# Side-chain swaps in a minibinder against a DUF4232 domain-containing protein

The target was a bacterial DUF4232 domain-containing protein.

Target sequence: MRRLTTALAMTLALSPVILPSTLAGAATLHLAPSCKPAQMKVSLGVSQGAAGTFYYPIVFTNEGATCTIFGVPSIRAGLRPVAKKPPTYVGLWARNLSMGYFPALHRIGHHQSVSVAFAVSDPYNYTASQCRPKGAAGVYVTLGSFARAFVPIPHLIVCSALPDLVTRLIVPGTSGV

Starting binder sequence: MSNESSSSEKDGYSVKMSKKGDKVILEIKEKGKKKPAKVEITPASDSFPIKEVFKKNGQLYVKIVDDNGQETTIPVPQ

Predicted complex (target, then binder):
């Protein structure tokens, strides 16, 4: 019984390699839930001084499940909170200086943070009558419906007569920049 | 019920961002114009950084960068 079958089949299929796009965040994602006050810790980061300005990073740390957060915190100096009493404010609301930036939505996982570079112009940049300096125990901070707290800042002095406080858009991390 | 929003100004545009459910709402006001333009976007990621707002041939656009650095350009109806 002879069966000789010589079959040389070379099939070079030049298929274009369609790589799955590793660049795709192409899948539509449902946004994680908004961060809630109960899961947010608000704290003072590492403070820095530069000529004429003090920087007090205000840090928003997620202590719970992954959530989304954005915006500009409302910040005002004040006295220590008294239980069941409204805040006692010192001076003026921090000005929003988010000029030169666009808004961003931030996703923060467990123990991840966003922060703001809260800034105070040194009262010595002004005359006493211009500034009318006042001592404060820290700052009252509100970030939308995501977080609300009092953040102690030792030896804080603010102008009561002019707007020397600055707040900005939150950024990833703990330094405010 | 508060709708979380934030706004800033850059390159002659004021941008207000808010979140409504799974959507991001942008209201873009051009300097010198009375009426803002509005667009509603379903994001492709949980991060929504706006890289650029610009006009080309009279049409307003917003450019968004996702977590992977991929850029998407979205027309804003006026």
């Amino acid at each position: 019984m002879r069966r000789l079958t010589t079959a040389l089949a070379m099939t070079l299929a030049l298929s274009p390699v369609i790589l799955p796009s590793t660049l795709a965040g192409a899948a539509t994602l449902h946004l994680a839930p908004s961060c809630k006050p109960a899961q947010m810790k608000v704290s003072l980061g590492v403070s820095q001084g530069a000529a004429g300005t003090f920087y007090y990073p205000i840090v928003f740390t997620n202590e719970g499940a992954t959530c989304t957060i954005f915006g500009v915190p409302s910040i005002r100096a004040g006295l220590r909170p008294v239980a069941k009493k409204p805040p006692t404010y010192v001076g003026l609301w921090a000005r929003n200086l988010s000029m030169g930036y666009f808004p961003a939505l931030h996703r923060i996982g467990h123990h991840q943070s966003v922060s703001v570079a809260f800034a105070v112009s040194d009262p010595y940049n002004y005359t006493a009558s211009q500034c009318r300096p006042k001592g404060a125990a820290g700052v009252y901070v509100t970030l939308g419906s995501f977080a609300r707290a009092f953040v102690p800042i030792p030896h804080l002095i603010v102008c009561s007569a002019l707007p020397d406080l600055v707040t900005r858009l939150i950024v990833p991390g703990t330094s405010g920049v | 019920m508060s709708n979380e929003s934030s706004s800033s100004e850059k390159d002659g545009y004021s941008v207000k961002m808010s979140k409504k459910g799974d959507k991001v709402i942008l209201e873009i006001k051009e300097k010198g114009k009375k009426k803002p333009a509005k667009v509603e976007i379903t994001p492709a990621s949980d991060s929504f950084p706006i890289k650029e707002v610009f006009k080309k041939n009279g049409q307003l656009y917003v450019k968004i960068v996702d977590d992977n650095g991929q850029e998407t350009t979205i027309p804003v109806p006026q």

Every structure and binding outcome described here was predicted by computation, not measured.

## Q70V

The Q70V mutant was predicted to bind about as well as the starting design, which remained the reference. The starting binder had no reliable placement on the target, and the valine in its seventh strand found no lasting contact.

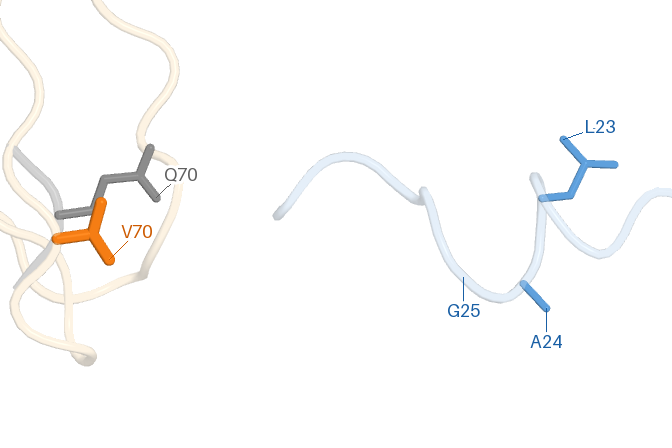
Q70V near target Leu23, Ala24 and Gly25, with the old side chain gray, the new one orange and the target's residues blue. In every panel, a dashed line is a polar contact in that particular model; the text counts only contacts that most of the models share.

## S8N, A44P and F48V

Together, S8N, A44P and F48V were predicted to destabilize the complex, and they were dropped. Neither mutant nor reference settled into a dependable pose, so no contacts could explain the difference.

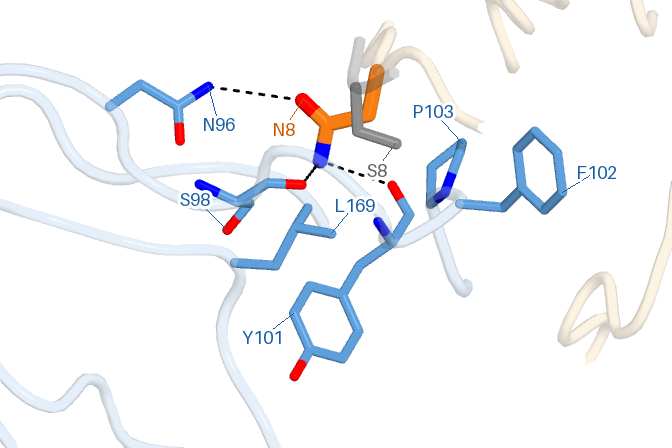
S8N with target Asn96, Ser98, Tyr101, Phe102, Pro103 and Leu169.

## S8G

With S8G in place, the binder was expected to bind far better, and this mutant became the reference. A defined pose emerged, with Gly8 in the binder's first strand just grazing target Ser98, Tyr101, Phe102, Pro103 and Leu169. Glycine has no side chain to pack, so the gain probably came from letting the strand approach or bend along this surface.

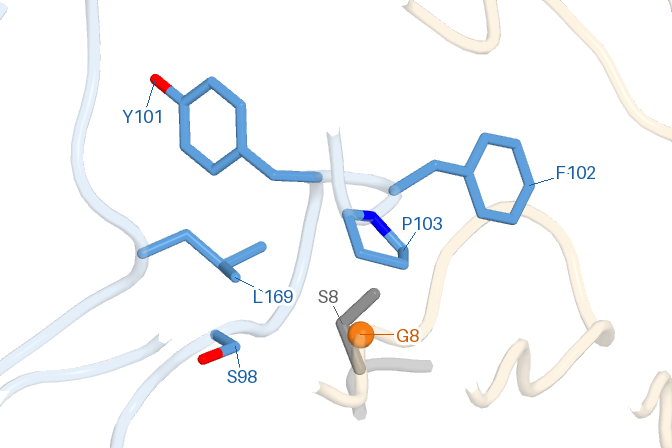
S8G with target Ser98, Tyr101, Phe102, Pro103 and Leu169.

## P43S, D46E and F48M

Against the reference, the mutant carrying P43S, D46E and F48M was the weaker predicted binder and was set aside. Binder Pro43 had packed against target Leu31, whereas serine only brushed that region. In the same loop, Asp46 had contacted target Leu31, hydrogen-bonded to the Ala32 backbone and formed a salt bridge with Arg107; glutamate made only a backbone hydrogen bond with Arg107. In the binder's fifth strand, Met48 kept the backbone bond to target Leu105 but lost phenylalanine's packing. Any of these losses could have mattered.

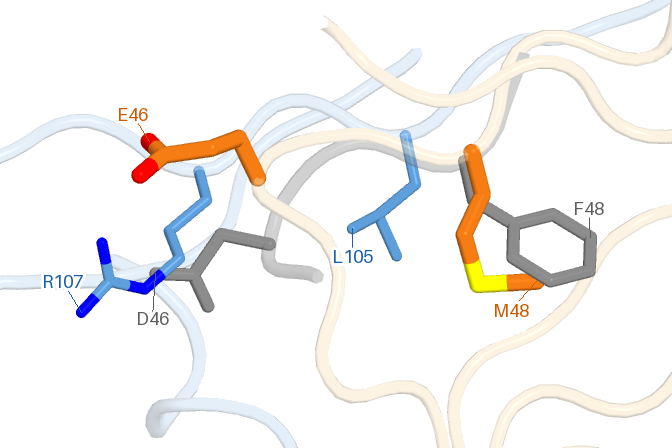
D46E and F48M with target Leu105 and Arg107, the old binder laid onto the new pose.

## K19Q and S47N

K19Q with S47N greatly destabilized the modelled complex, so the reference stood. Lys19, in the binder's second strand, had lain against target Leu31 and Phe70 and hydrogen-bonded to Thr68 and the Ala32 backbone. The shorter, neutral glutamine kept everything but the Ala32 bond, and binder Asp22 lost its bond to the target's Leu31 backbone. Loop position 47 touched the target only lightly with either residue. This pointed toward lysine's reach and charge, although K19Q was never tested alone.

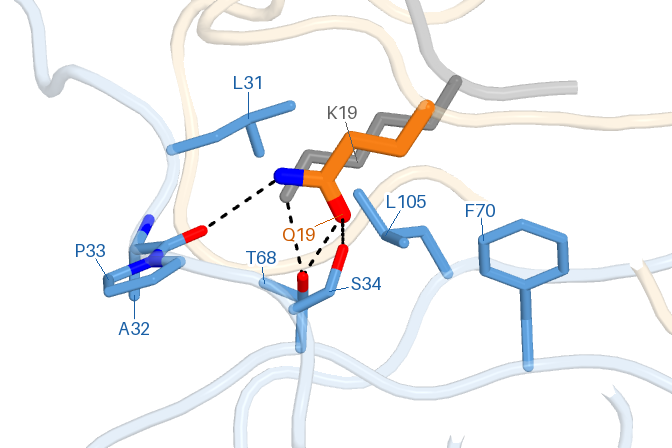
K19Q with target Leu31, Ala32, Pro33, Ser34, Thr68, Phe70 and Leu105.

## P49V and D67E

With P49V and D67E, predicted binding improved greatly, and both swaps entered the reference. In the binder's fifth strand, Pro49 had scarcely reached target Ala104, while valine packed against it. Valine also suits a strand better than proline, which lacks a backbone NH. In a binder loop, Asp67 had made no stable contact, but the longer glutamate formed a salt bridge with target Arg107. Binder Lys19 added packing against target Thr68 and Leu105. The credit could not be divided between the swaps.

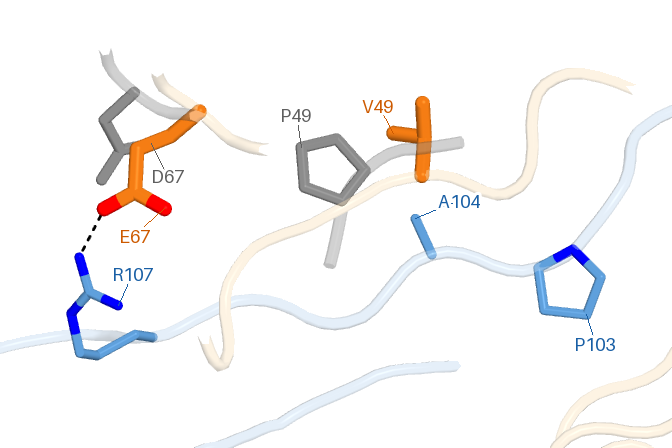
P49V and D67E with target Pro103, Ala104 and Arg107.

## Y13I and D46L

The Y13I and D46L mutant was predicted to be a far weaker binder than the reference and was discarded. In the binder's second strand, Ile13 packed against target Phe102, which tyrosine had only skimmed. Leu46, however, gave up aspartate's salt bridge with target Arg107, its bond to Ala32 and its packing against Leu31 and Thr68. Leucine resembles aspartate in shape but cannot replace its polar interactions, making D46L the likelier cause.

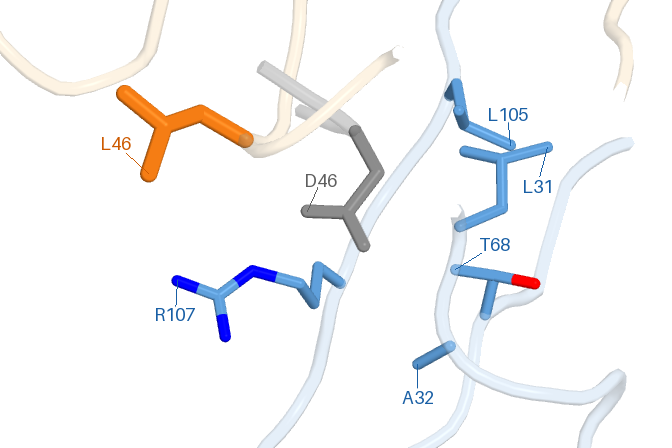
D46L with target Leu31, Ala32, Thr68, Leu105 and Arg107.

## V15E, D22S and I50W

Combining V15E, D22S and I50W severely destabilized the predicted complex, and none was kept. The mutant had no trustworthy pose. In the reference, binder strand residues Val15 and Ile50 had both covered target Phe102 and Pro103, while loop residue Asp22 hydrogen-bonded to target His30 and the Leu31 backbone. A charge on that nonpolar patch, an oversized tryptophan or the lost carboxylate could each have been responsible.

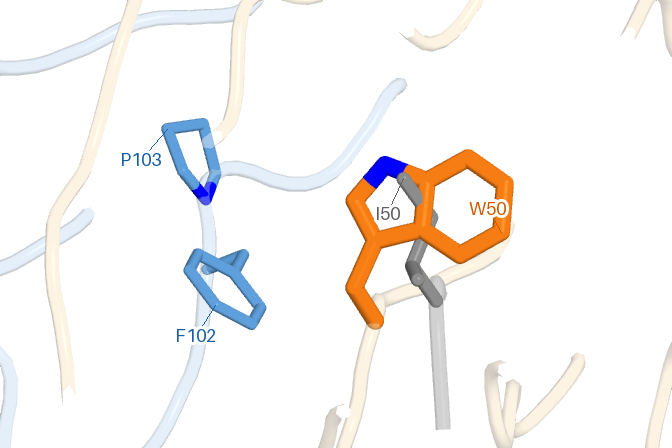
I50W with target Phe102 and Pro103.

## D46E and F48V

With D46E and F48V, the binder was expected to bind far worse, leaving the reference unchanged. Binder Glu46 held the salt bridge with target Arg107 but lost the Ala32 bond and Thr68 packing. Val48 still contacted target Leu105 as phenylalanine had, yet binder Ile50 lost its backbone bond to target Pro103. The pairing of the fifth strand with the target may have loosened.

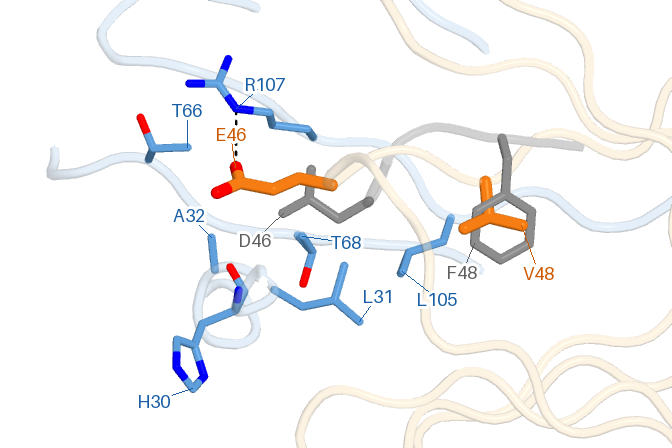
D46E and F48V with target His30, Leu31, Ala32, Thr66, Thr68, Leu105 and Arg107.

## D22L, S47M and E52A

Compared with the reference, the mutant with D22L, S47M and E52A was a much weaker predicted binder and was dropped. Binder Leu22 packed against target Leu31 but could not make aspartate's hydrogen bonds to His30 and the Leu31 backbone, and binder Lys19 lost some packing. Met47 rested on target Arg107 as serine had, and position 52 stayed at the fringe of target Phe102. The lost polar contacts at position 22 seemed the best explanation.

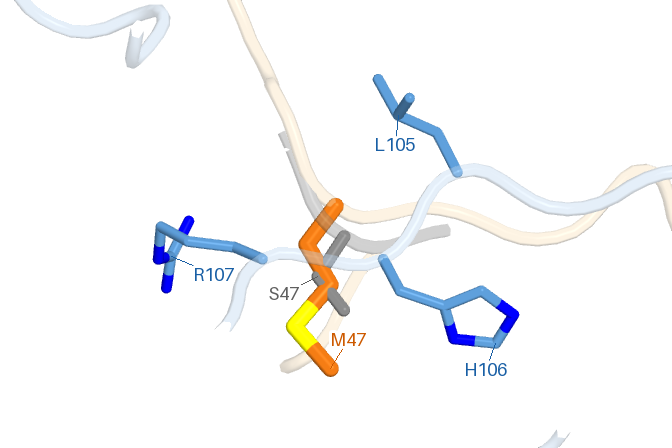
S47M with target Leu105, His106 and Arg107.

## D46E

Alone, D46E destabilized the modelled complex and was not retained. Glutamate preserved the salt bridge with target Arg107 and the bond to Ala32, but no longer packed against Thr68. Binder Lys19 and Ile50 also lost packing against target Leu105 and Pro103, respectively. Charge was apparently not enough, and the extra methylene probably disturbed a close fit. The loss was smaller than with F48V added, suggesting that valine had carried its own cost.

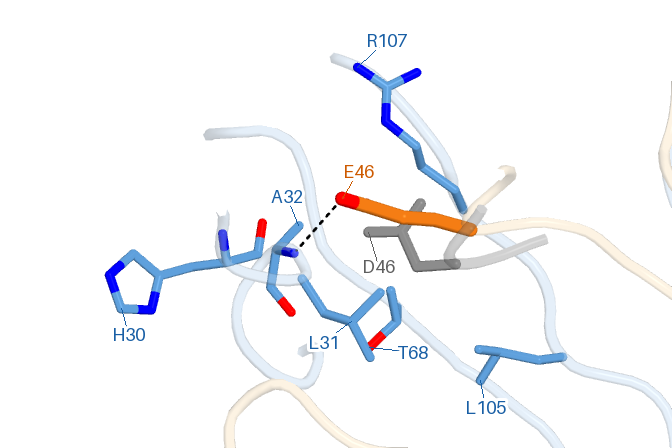
D46E with target His30, Leu31, Ala32, Thr68, Leu105 and Arg107.

## E4H, A44P and S47N

With E4H, A44P and S47N, the binder was predicted to bind better, and all three joined the reference. Near the binder's N-terminus, Glu4 had lain against target Phe70, Ser145 and Phe146. Histidine packed against Phe70, Gly144 and Phe146 and added a hydrogen bond to the Phe70 backbone; a polar ring plausibly suited this aromatic patch. Binder Pro44 lightly touched target Leu29 and may have stiffened its loop, while Asn47 kept serine's contact with target Arg107. No swap was isolated, but the acceptance of Asn47 here strengthened the earlier suspicion of K19Q.

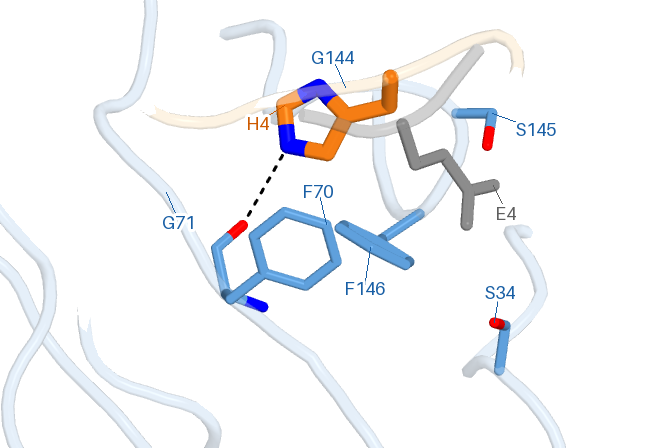
E4H with target Ser34, Phe70, Gly71, Gly144, Ser145 and Phe146.

## K23L

The K23L mutant was predicted to be about as good a binder as the reference, which was retained. In the binder's third strand, lysine and leucine alike made only glancing contact with target Leu31, so charge probably mattered little at this peripheral position.

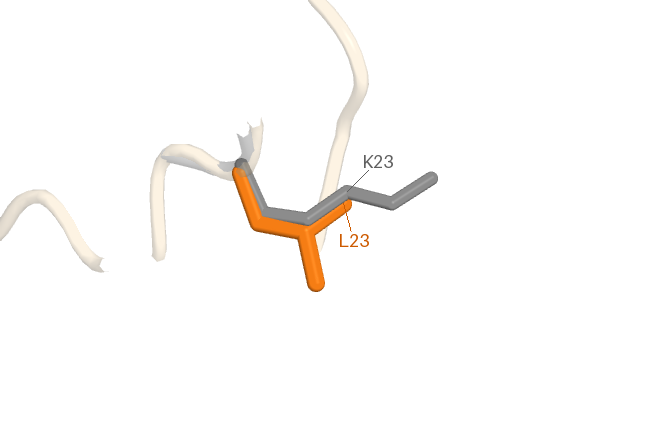
K23L, with no target residue close enough to be drawn.

## G8R

G8R destabilized the predicted complex, and glycine stayed. Arginine brushed target Asn96 and Ser98 but lost glycine's proximity to Tyr101, Phe102 and Pro103. Binder His4 and Ser6 also lost packing against target Phe146 and Pro103, respectively. As with the original serine, a side chain here seemed to hinder the first strand's fit, although this mutant kept a defined pose.

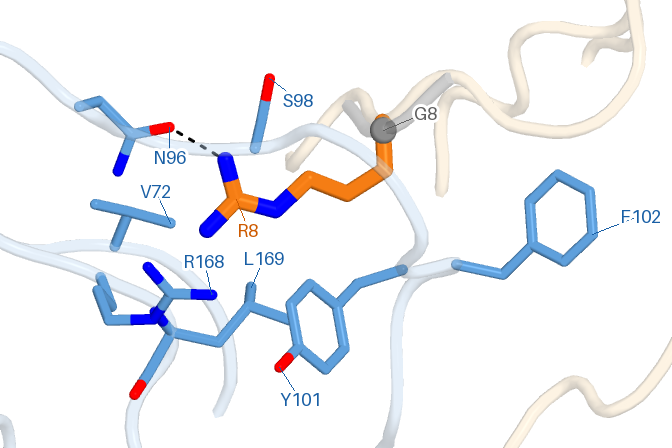
G8R with target Val72, Asn96, Ser98, Tyr101, Phe102, Arg168 and Leu169.

## H4M and M17F

With H4M and M17F, the binder was expected to bind worse, and neither was carried forward. Binder Met4 touched only target Gly144, giving up histidine's hydrogen bond and its packing against Phe70 and Phe146. In the binder's second strand, Met17 had fitted among target Phe70, Pro103, Ala104 and Leu105; the more rigid phenylalanine missed Ala104. Either swap could have contributed.

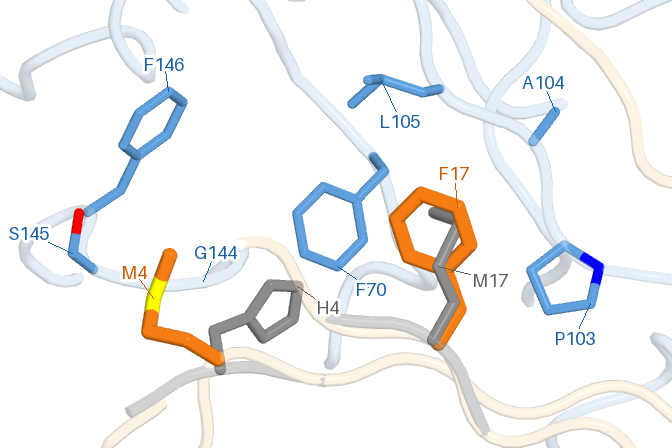
H4M and M17F with target Phe70, Pro103, Ala104, Leu105, Gly144, Ser145 and Phe146.

## S6D, K10L and E67D

Against the reference, the mutant with S6D, K10L and E67D was a far weaker predicted binder and was set aside. Its placement on the target became uncertain. In the binder's first strand, Ser6 had sat against target Phe70 and Pro103, probably a poor setting for a charge, and Lys10 had lain along target Gly100 and Phe102. E67D restored the aspartate that had earlier failed to pair with target Arg107. The three effects could not be separated.

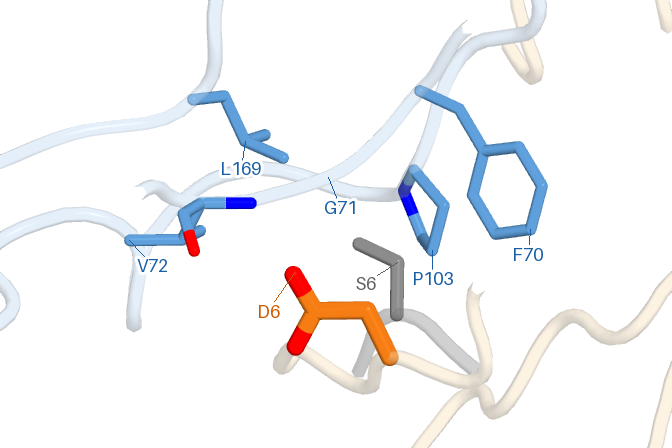
S6D with target Phe70, Gly71, Val72, Pro103 and Leu169, the mutant laid onto the earlier design's pose.

## F48L

F48L alone greatly destabilized the modelled complex, so phenylalanine stayed. Binder Leu48 kept the backbone hydrogen bond with target Leu105 but no longer packed against it. Binder Lys19 lost contact with the same leucine, and Asn47 with target Arg107. Methionine and valine had also appeared only in mutants with weaker predicted binding, suggesting that the broad aromatic ring supported this part of the interface.

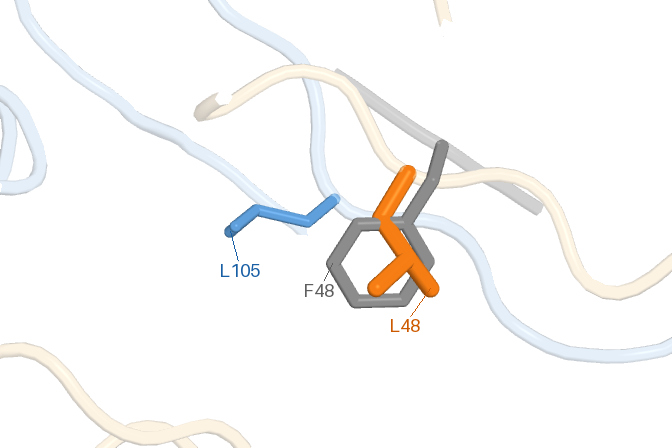
F48L with target Leu105.

## The resulting design

The best design carried E4H, S8G, A44P, S47N, P49V and D67E. It had a confidently modelled interface and was predicted to bind far better than the starting design.

Final binder sequence: MSNHSSSGEKDGYSVKMSKKGDKVILEIKEKGKKKPAKVEITPPSDNFVIKEVFKKNGQLYVKIVDENGQETTIPVPQ

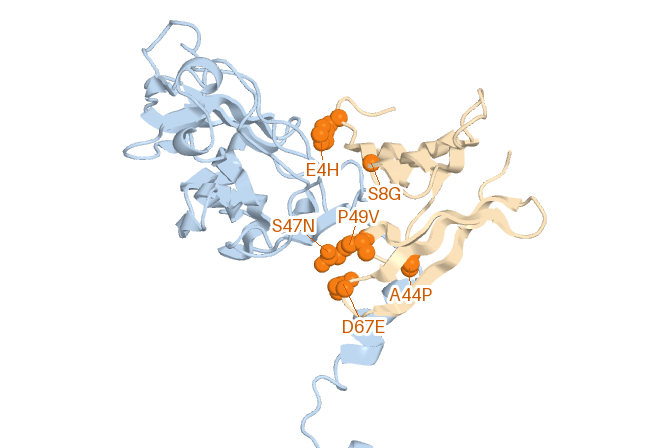
The whole final complex, with the target pale blue, the binder pale orange and the side chains that differ from the start as orange spheres.

## What this target wants from a binder

The predictions favored pairing the binder's fifth strand with the target, through backbone bonds from Phe48 to target Leu105 and from Ile50 to target Pro103. They preferred phenylalanine at position 48, with valine beside it against target Ala104. Binder Tyr13, Val15, Met17, Ile50 and Val53 together covered the nonpolar surface of target Phe70 and Phe102 through Leu105, though none was tested alone.

Polar contacts appeared to need the right length as well as the right charge. The favored arrangement put binder Asp46 and Glu67 against target Arg107, Lys19 against target Thr68 and Ala32, and Asp22 against target His30 and Leu31. Along the binder's N-terminal stretch, it had histidine at position 4 against target Phe70 and Phe146, a small serine at 6 and glycine at 8.

The clearest changes to avoid, on these predictions, were leucine at binder position 48, glutamate at 46 and a side chain at 8. Evidence from combined swaps also argued against replacing the acids at 22 and 46 with hydrophobic residues, shortening Lys19, or placing charge against target Phe102 and Pro103.